Editing a nanobody against a DUF4180 domain-containing protein

A tyrosine on a helix, offering both an aromatic ring and a hydroxyl group, marks this site on the DUF4180 domain-containing protein from Cytophagales. The binder is a nanobody (VHH). All structures and binding effects described here are computed, not measured.

Target sequence: MNHSLHNINGQVIAELHANGTIIRDAQQFLEIMMNLPADKMVIHQACIDESFFDLRSGLAGEILQKVVNYSRQLGIVGDFSSYESKSLRDFIRESNKSNTVVFVSTLGDALKRLSA

Starting nanobody: EVQLVESGGGLVQAGGSLRLSCAASGFTFSSYIMGWYRQAPGKQRVVVASILKNGNTDYPDSVKGRFTISRDNAKNTVYLQMNSLKPEDTAVYYCAKIPSGSKPLFHWGQGTQVTVSS

Backbone model:
């Protein structure tokens, strides 16, 4: 698994590096999460299947449940402004109220939120 | 001191079964998620089973249906039942204490070798 480690204020955060989509279901996500050498991880939007951003697929809910069940934190870096679904925008806004799963536009913002 | 001691590895023919055990000490066993990882020669160590405090389990697709993790909180022991073994299951198997929080992320045992011959 290709990754970089970031040490922010003594907290280790793993940034996943991938060429294209490598997370197509919640089981693949769990395997990646549990194989990274940190309990805080950042992924880039392109790494995760687009169905994550269609709430009817159930993928977002399943992934968030794995993050919570395993006491982990997740940052997703990308551009979410083009999504028109109200339910997705509401989901992102609610998720961003905490630091468990955050949707941000830059790596720096992800690192800040996960190290808070 | 956290200690994890794996046992039960060995040589087995394809299609066979093995049961691994991991004796844990030095921490409140029932308060932690436990896991089994494996490392084949030249490969990264990867998860093959995890068990939550409440007993719920997760498996990667490569072993789902063949491997079963269980725990006995009274004996501070976690087990891995491996059935229908394949040559690609050949690896050193490690027991892991999986913490919530940042330090340390994992504690590992010394590992037990599993070799599956065709």
């Amino acid at each position: 698994m290709n990754h970089s480690l970031h040490n922010i204020n003594g907290q280790v955060i793993a940034e996943l590096h991938a060429n294209g989509t490598i997370i197509r279901d919640a089981q693949q996500f769990l395997e990646i999460m549990m194989n990274l050498p940190a309990d805080k991880m950042v992924i880039h939007q392109a790494c995760i299947d687009e169905s994550f951003f269609d709430l009817r697929s159930g993928l977002a809910g399943e992934i968030l449940q794995k993050v919570v069940n395993y006491s982990r934190q997740l940052g997703i870096v990308g551009d979410f402004s083009s999504y028109e679904s109200k339910s997705l925008r509401d989901f992102i806004r609610e998720s961003n109220k905490s630091n468990t799963v955050v949707f941000v536009s830059t790596l720096g913002d992800a690192l800040k939120r996960l190290s808070a | 001191e956290v200690q994890l001691v794996e046992s039960g590895g060995g040589l087995v023919q394809a299609g066979g079964s093995l049961r691994l055990s991991c004796a844990a000490s030095g921490f409140t066993f029932s308060s932690y998620i436990m896991g089994w990882y494996r490392q084949a020669p030249g490969k990264q160590r990867v998860v093959v089973a995890s068990i939550l405090k409440n007993g719920n389990t997760d498996y990667p697709d490569s072993v789902k249906g063949r491997f079963t993790i269980s725990r006995d909180n009274a004996k501070n022991t976690v087990y891995l039942q491996m059935n229908s073994l394949k040559p690609e299951d050949t690896a050193v198997y490690y027991c892991a204490k999986i913490p919530s929080g940042s330090k340390p992320l994992f504690h590992w045992g010394q590992g037990t070798q599993v070799t599956v011959s065709s």

Numbering runs sequentially along each chain and follows no antibody scheme. The tyrosine is target Y70, and nanobody I33 in CDR1 and S50, L52 and D58 in CDR2 gather around it. Framework residues meet target E31, M34 and N35, while CDR3 reaches target M34, the loop from P37 to D39, and R72. Each candidate is built from and compared with the template, the best design so far, which at first is the starting nanobody. Edits are always to the nanobody.

1. What happens with I33M, I98E and S102R? I33 rests on target Y70; in CDR3, I98 lies against target M34 and S102 grazes target D39. Prediction: a large loss, with no reliable binding pose. Placing a charge against the nonpolar methionine may be costly, but the edits' effects cannot be separated here.

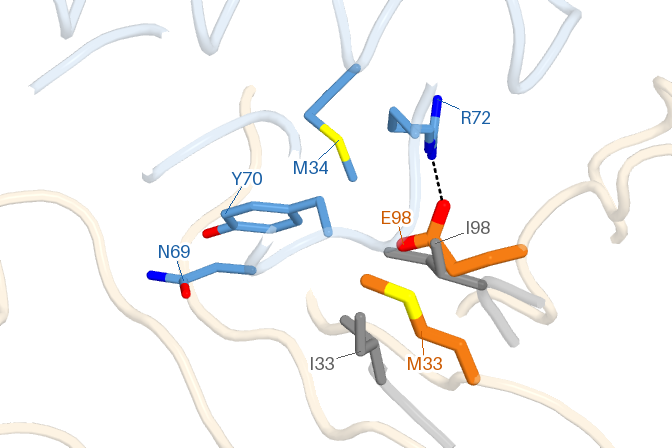
I33M and I98E near target M34, N69, Y70 and R72, with old side chains gray, new ones orange and target residues blue. Dashes in these pictures mark polar contacts in a single prediction; the text follows the consensus of the predictions, so the two can differ.

2. How do K53P, S102G and L105P fare? K53 in CDR2 has no lasting target contact, S102 brushes target D39, and L105 in CDR3 sits against target P37 and A38. Prediction: the candidate scores far below the template and has no dependable placement. Proline restricts a backbone and glycine loosens it, so altered loop shapes could contribute, as could losing the leucine's packing.

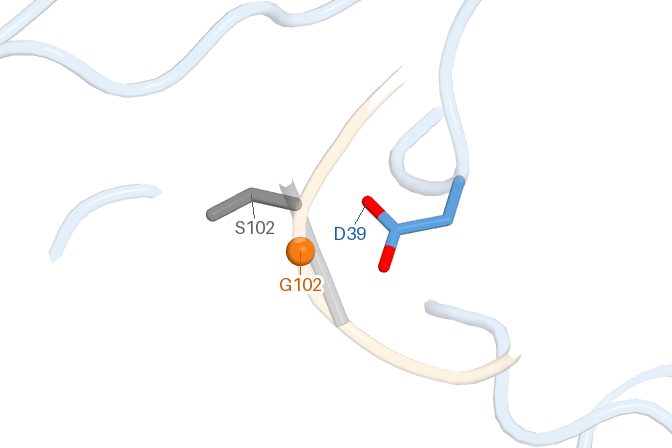
S102G beside target D39.

3. Does F106L matter, given that this CDR3 phenylalanine only skims target M34 and L36? Prediction: binding is about unchanged, and the edit is not kept. Leucine lightly touches target L36 and P37, suggesting that either nonpolar side chain serves in this template.

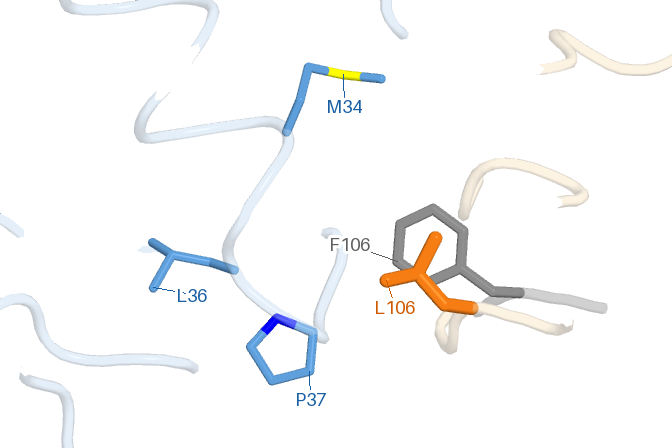
F106L near target M34, L36 and P37.

4. What follows from S31K, I33V and I98Y? S31 in CDR1 makes no consistent contact, while I33 meets target Y70 and I98 meets target M34. Prediction: modelled binding is far weaker, and the pose is uncertain. A bulky tyrosine may fit poorly against M34, though the other edits could share responsibility.

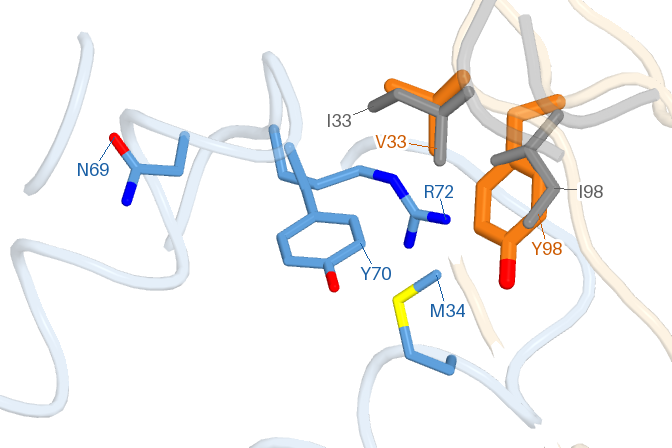
I33V and I98Y with target M34, N69, Y70 and R72.

5. What about I33V, P99A and F106L? I33 lies on target Y70, the backbone of P99 in CDR3 hydrogen-bonds to target R72, and F106 grazes target M34 and L36. Prediction: a gain, and all three edits enter the template. V33 still rests on Y70, A99 only brushes R72, and L106 has no steady contact. These contacts do not explain the gain; removing proline's constraint may let CDR3 settle differently.

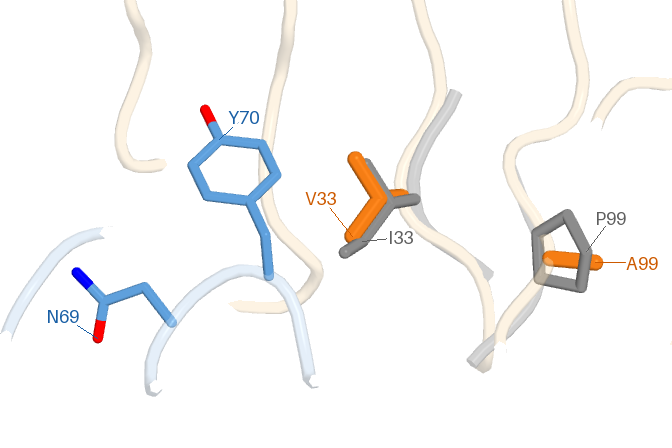
I33V and P99A with target N69 and Y70.

6. How does the template respond to S50V, D58I and S100H? S50 and D58 both press against and hydrogen-bond to target Y70, and D58 also contacts target L30 and forms a salt bridge with target K66. S100 in CDR3 hydrogen-bonds to target D39 and the S71 backbone. Prediction: a large loss, leaving no trustworthy pose. Valine and isoleucine side chains cannot make those polar bonds, which is plausibly part of the cost.

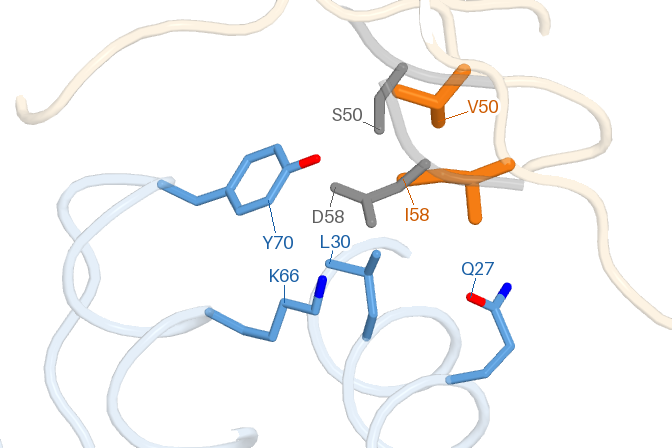
D58I and S50V among target Q27, L30, K66 and Y70.

7. What do Y59N, S100Y and K103I do? Y59 in CDR2 now only grazes target Q27, S100 bonds to target D39 and S71, and K103 in CDR3 skims target G10 and V12. Prediction: this combination scores far below the template, and its placement is unreliable. Tyrosine may be too large for the serine's niche, although that edit is not tested alone.

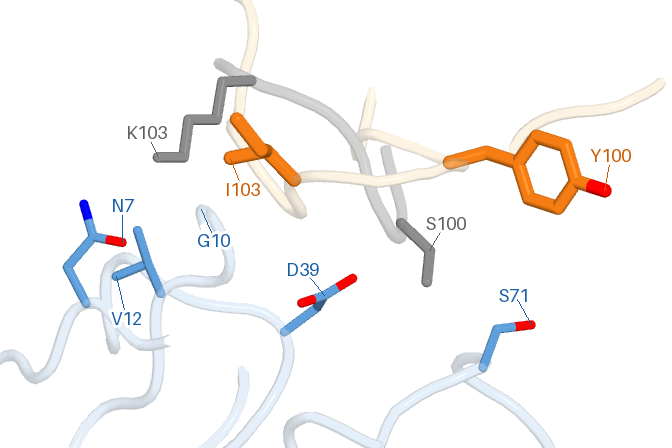
S100Y and K103I, laid onto the earlier design's pose, near target G10, V12, D39 and S71.

8. What is the effect of G101K, where the CDR3 backbone hydrogen-bonds to target D39? Prediction: essentially no change, so the template keeps glycine. Lysine makes the same backbone bond. The contact apparently does not require glycine, and a positive charge near the acidic D39 brings no evident benefit.

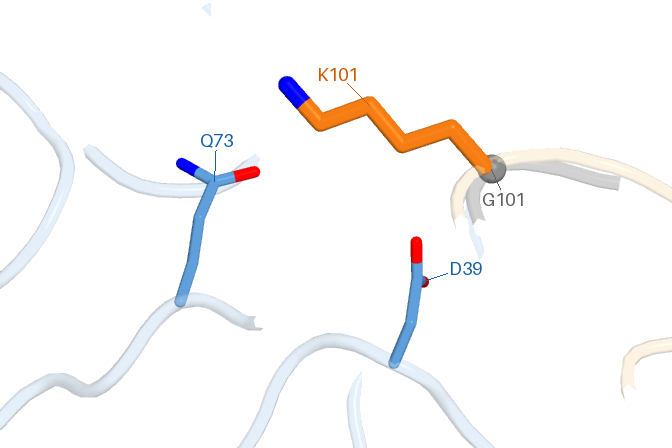
G101K near target D39 and Q73.

9. How does Y59R fare, replacing a tyrosine in light contact with target Q27? Prediction: the candidate scores below the template. R59 makes a backbone hydrogen bond to Q27, so the contacts leave the loss unexplained. An added hydrogen bond does not guarantee a better design.

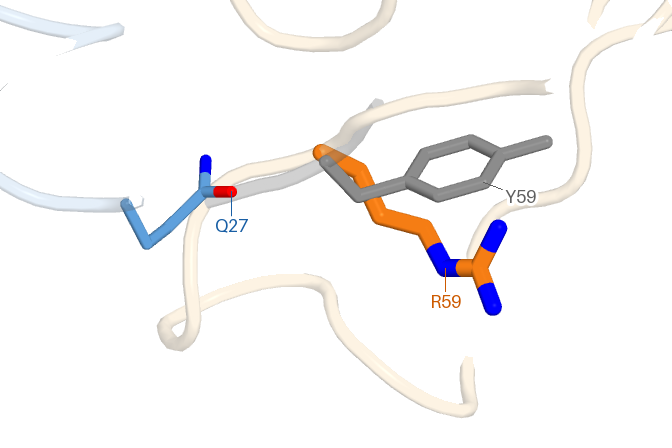
Y59R beside target Q27.

10. What comes of V33I, which returns the valine lying on target Y70 to isoleucine? Prediction: computed binding is stronger, and this becomes the template. Isoleucine contacts the same tyrosine, and its extra carbon probably fills the space beside the ring more completely.

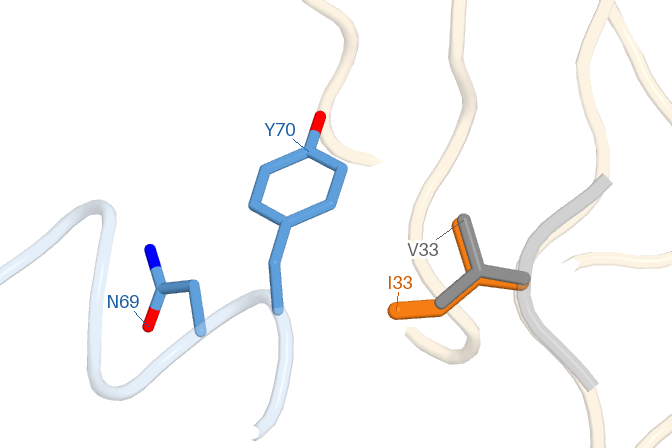
V33I near target N69 and Y70.

11. What does S50K do, where serine sits against target Y70 and hydrogen-bonds to it? Prediction: a large loss from this edit alone. No convincing pose emerges. A long, charged lysine probably cannot fit where a small hydroxyl-bearing side chain meets the tyrosine.

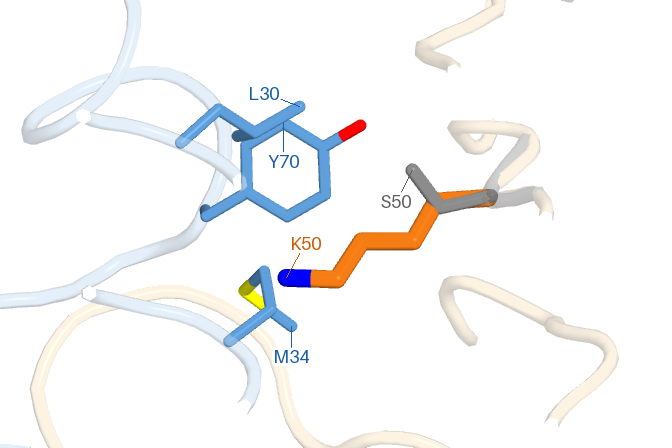
S50K, laid onto the earlier design's pose, with target L30, M34 and Y70.

12. Does L106F, restoring phenylalanine where leucine has no steady contact, make a difference? Prediction: the edit is expected to boost binding, and it joins the template. F106 only brushes target M34 and L36, but S100 gains hydrogen bonds to target R72 and the Y70 backbone, and K103 gains one to the backbone of target G10. The ring may help position CDR3. Since the opposite swap is neutral in candidate 3, which has P99, the benefit seems to depend on the surrounding loop.

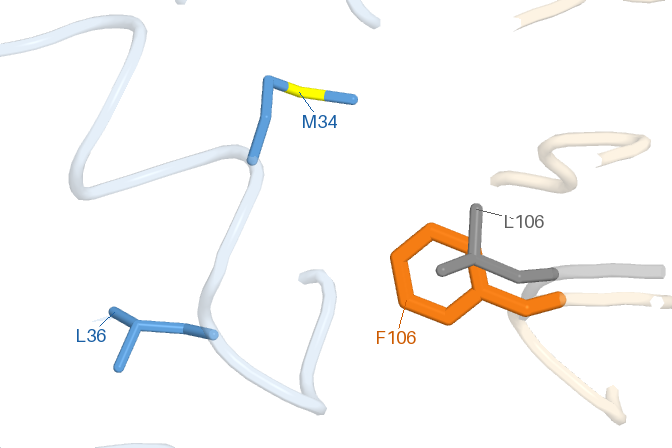
L106F near target M34 and L36.

13. What happens with I98E alone, at the isoleucine resting on target M34? Prediction: modelled binding is much weaker, with no reliable pose. Burying a carboxylate against methionine would cost it its surrounding water without supplying a polar partner. This edit could by itself account for the result of candidate 1.

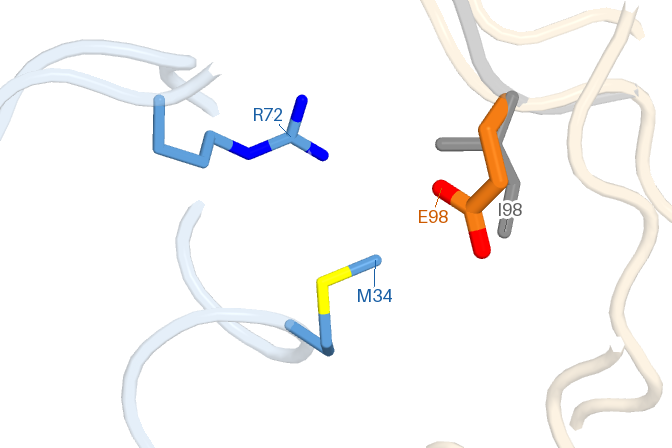
I98E, laid onto the earlier design's pose, with target M34 and R72.

14. How does L52K fare, where leucine lies across target N69 and Y70? Prediction: it scores far below the template. The nanobody adopts a different pose, in which K52 contacts N69 but no longer packs against Y70. Leucine's branched, nonpolar surface probably helps hold the original arrangement.

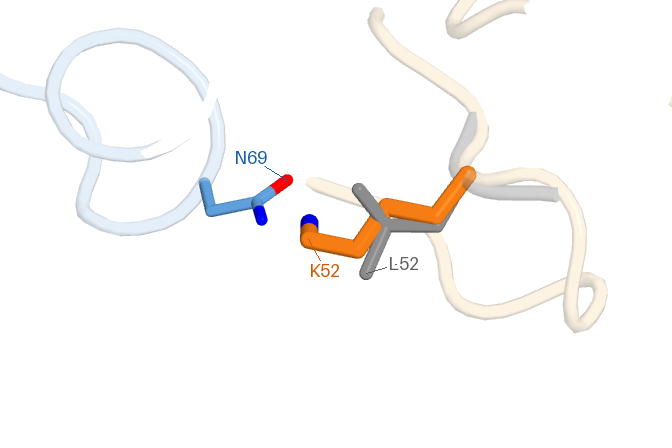
L52K beside target N69, with the old binder laid onto the new pose.

15. What follows from S100N, G101S and F106T? S100 hydrogen-bonds to target R72 and the Y70 backbone and nestles against S71; the G101 backbone bonds to target D39; F106 grazes target M34 and L36. Prediction: a large loss. N100 only brushes D39 and S71, S101 skims D39, T106 has no steady contact, and K103 loses its bond to target G10. CDR3 seems to loosen broadly, with no single edit identifiable as the cause.

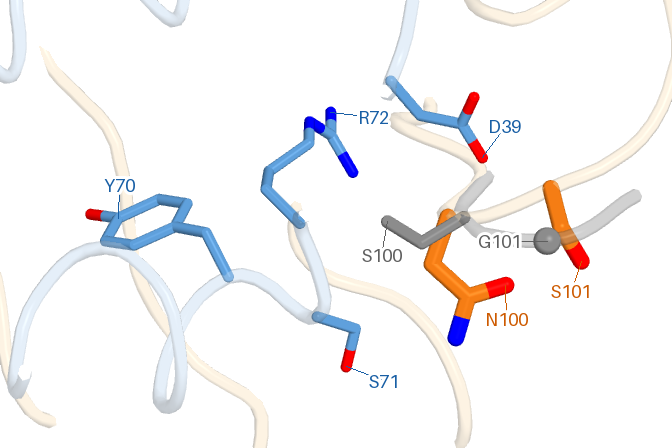
S100N and G101S with target D39, Y70, S71 and R72.

16. What about D58H, I98F and G101H? D58 pairs with target K66, hydrogen-bonds to Y70 and lies against L30 and Y70; I98 meets target M34; the G101 backbone bonds to target D39. Prediction: together they are expected to diminish binding sharply, and the pose is unresolved. Losing the salt bridge or crowding M34 are plausible causes, while position 101 is less suspect because it accepts lysine.

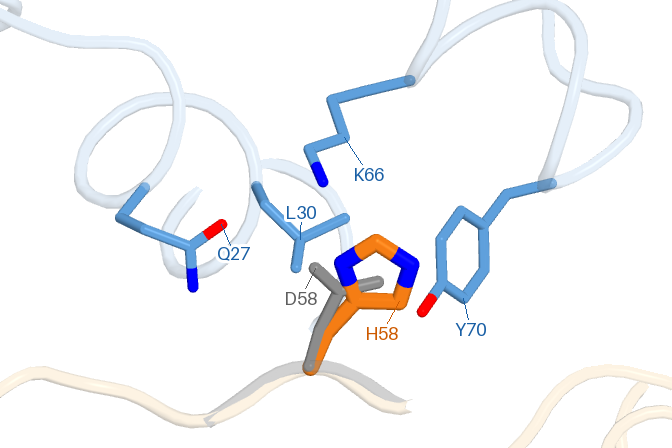
D58H, laid onto the earlier design's pose, among target Q27, L30, K66 and Y70.

17. What is the effect of S100L, where serine touches target S71 and bonds to target R72 and the Y70 backbone? Prediction: computed binding is far weaker. Leucine still lies against S71, but the hydrogen bonds disappear and I98 loses its packing on target M34. The small serine probably anchors the loop in a way that also positions its neighbours.

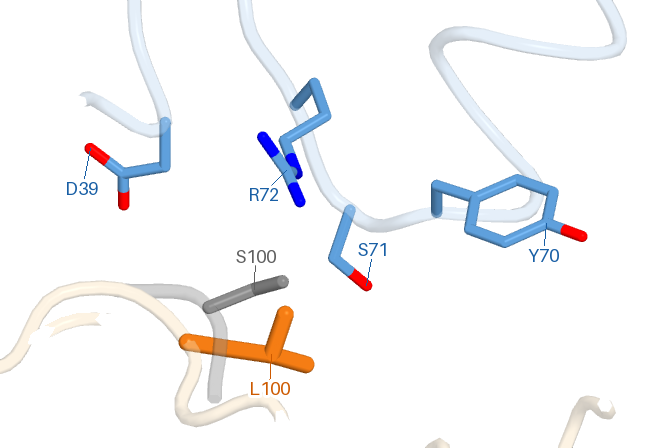
S100L with target D39, Y70, S71 and R72.

The best design overall is candidate 12: EVQLVESGGGLVQAGGSLRLSCAASGFTFSSYIMGWYRQAPGKQRVVVASILKNGNTDYPDSVKGRFTISRDNAKNTVYLQMNSLKPEDTAVYYCAKIASGSKPLFHWGQGTQVTVSS

Its interface is modelled with confidence, and its predicted binding is far stronger than that of the starting nanobody. Because I33V and F106L are both reversed, it differs from the start only by P99A, which isolates that edit as the source of the gain. The hydrogen bond from position 99 to target R72 is gone, while S100 and K103 make bonds absent at the start. A likely reading is that alanine frees CDR3 to fit the target's loops more closely.

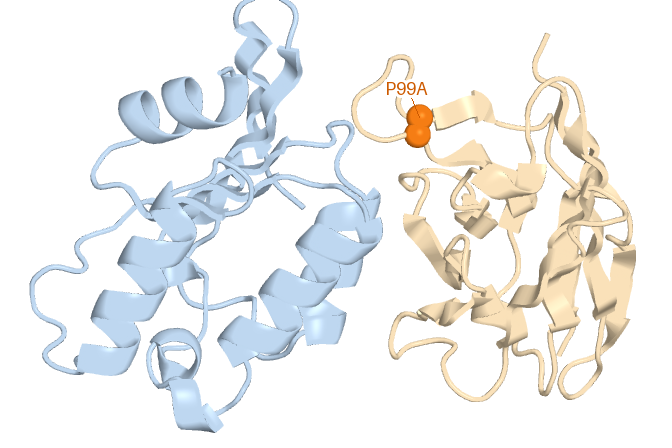
The whole final complex, with the target pale blue, the binder pale orange and the side chain changed by P99A shown as orange spheres.

What the predictions favor against this target is, first, a close fit around its Y70. That means nonpolar side chains at nanobody positions 33 and 52, with isoleucine preferred to valine at 33, and a small hydrogen-bonding serine at 50. Aspartate at 58 suits target K66 and Y70, although it is changed only alongside other edits. Target M34 calls for a nonpolar partner such as I98. The framework contacts from Y37, V46, V47 and P60 are present in both the starting and final designs, but are untested.

In CDR3, the predictions favor alanine over proline at 99, serine at 100 and, in that setting, phenylalanine at 106. Position 101 binds through its backbone and tolerates lysine, while L105 covers target P37 to D39. The edits to avoid are lysine at 50 or 52, glutamate at 98, arginine at 59 and leucine at 100. Aromatic residues at 98 and other replacements for S100 also look unfavorable, though that evidence comes only from combined edits.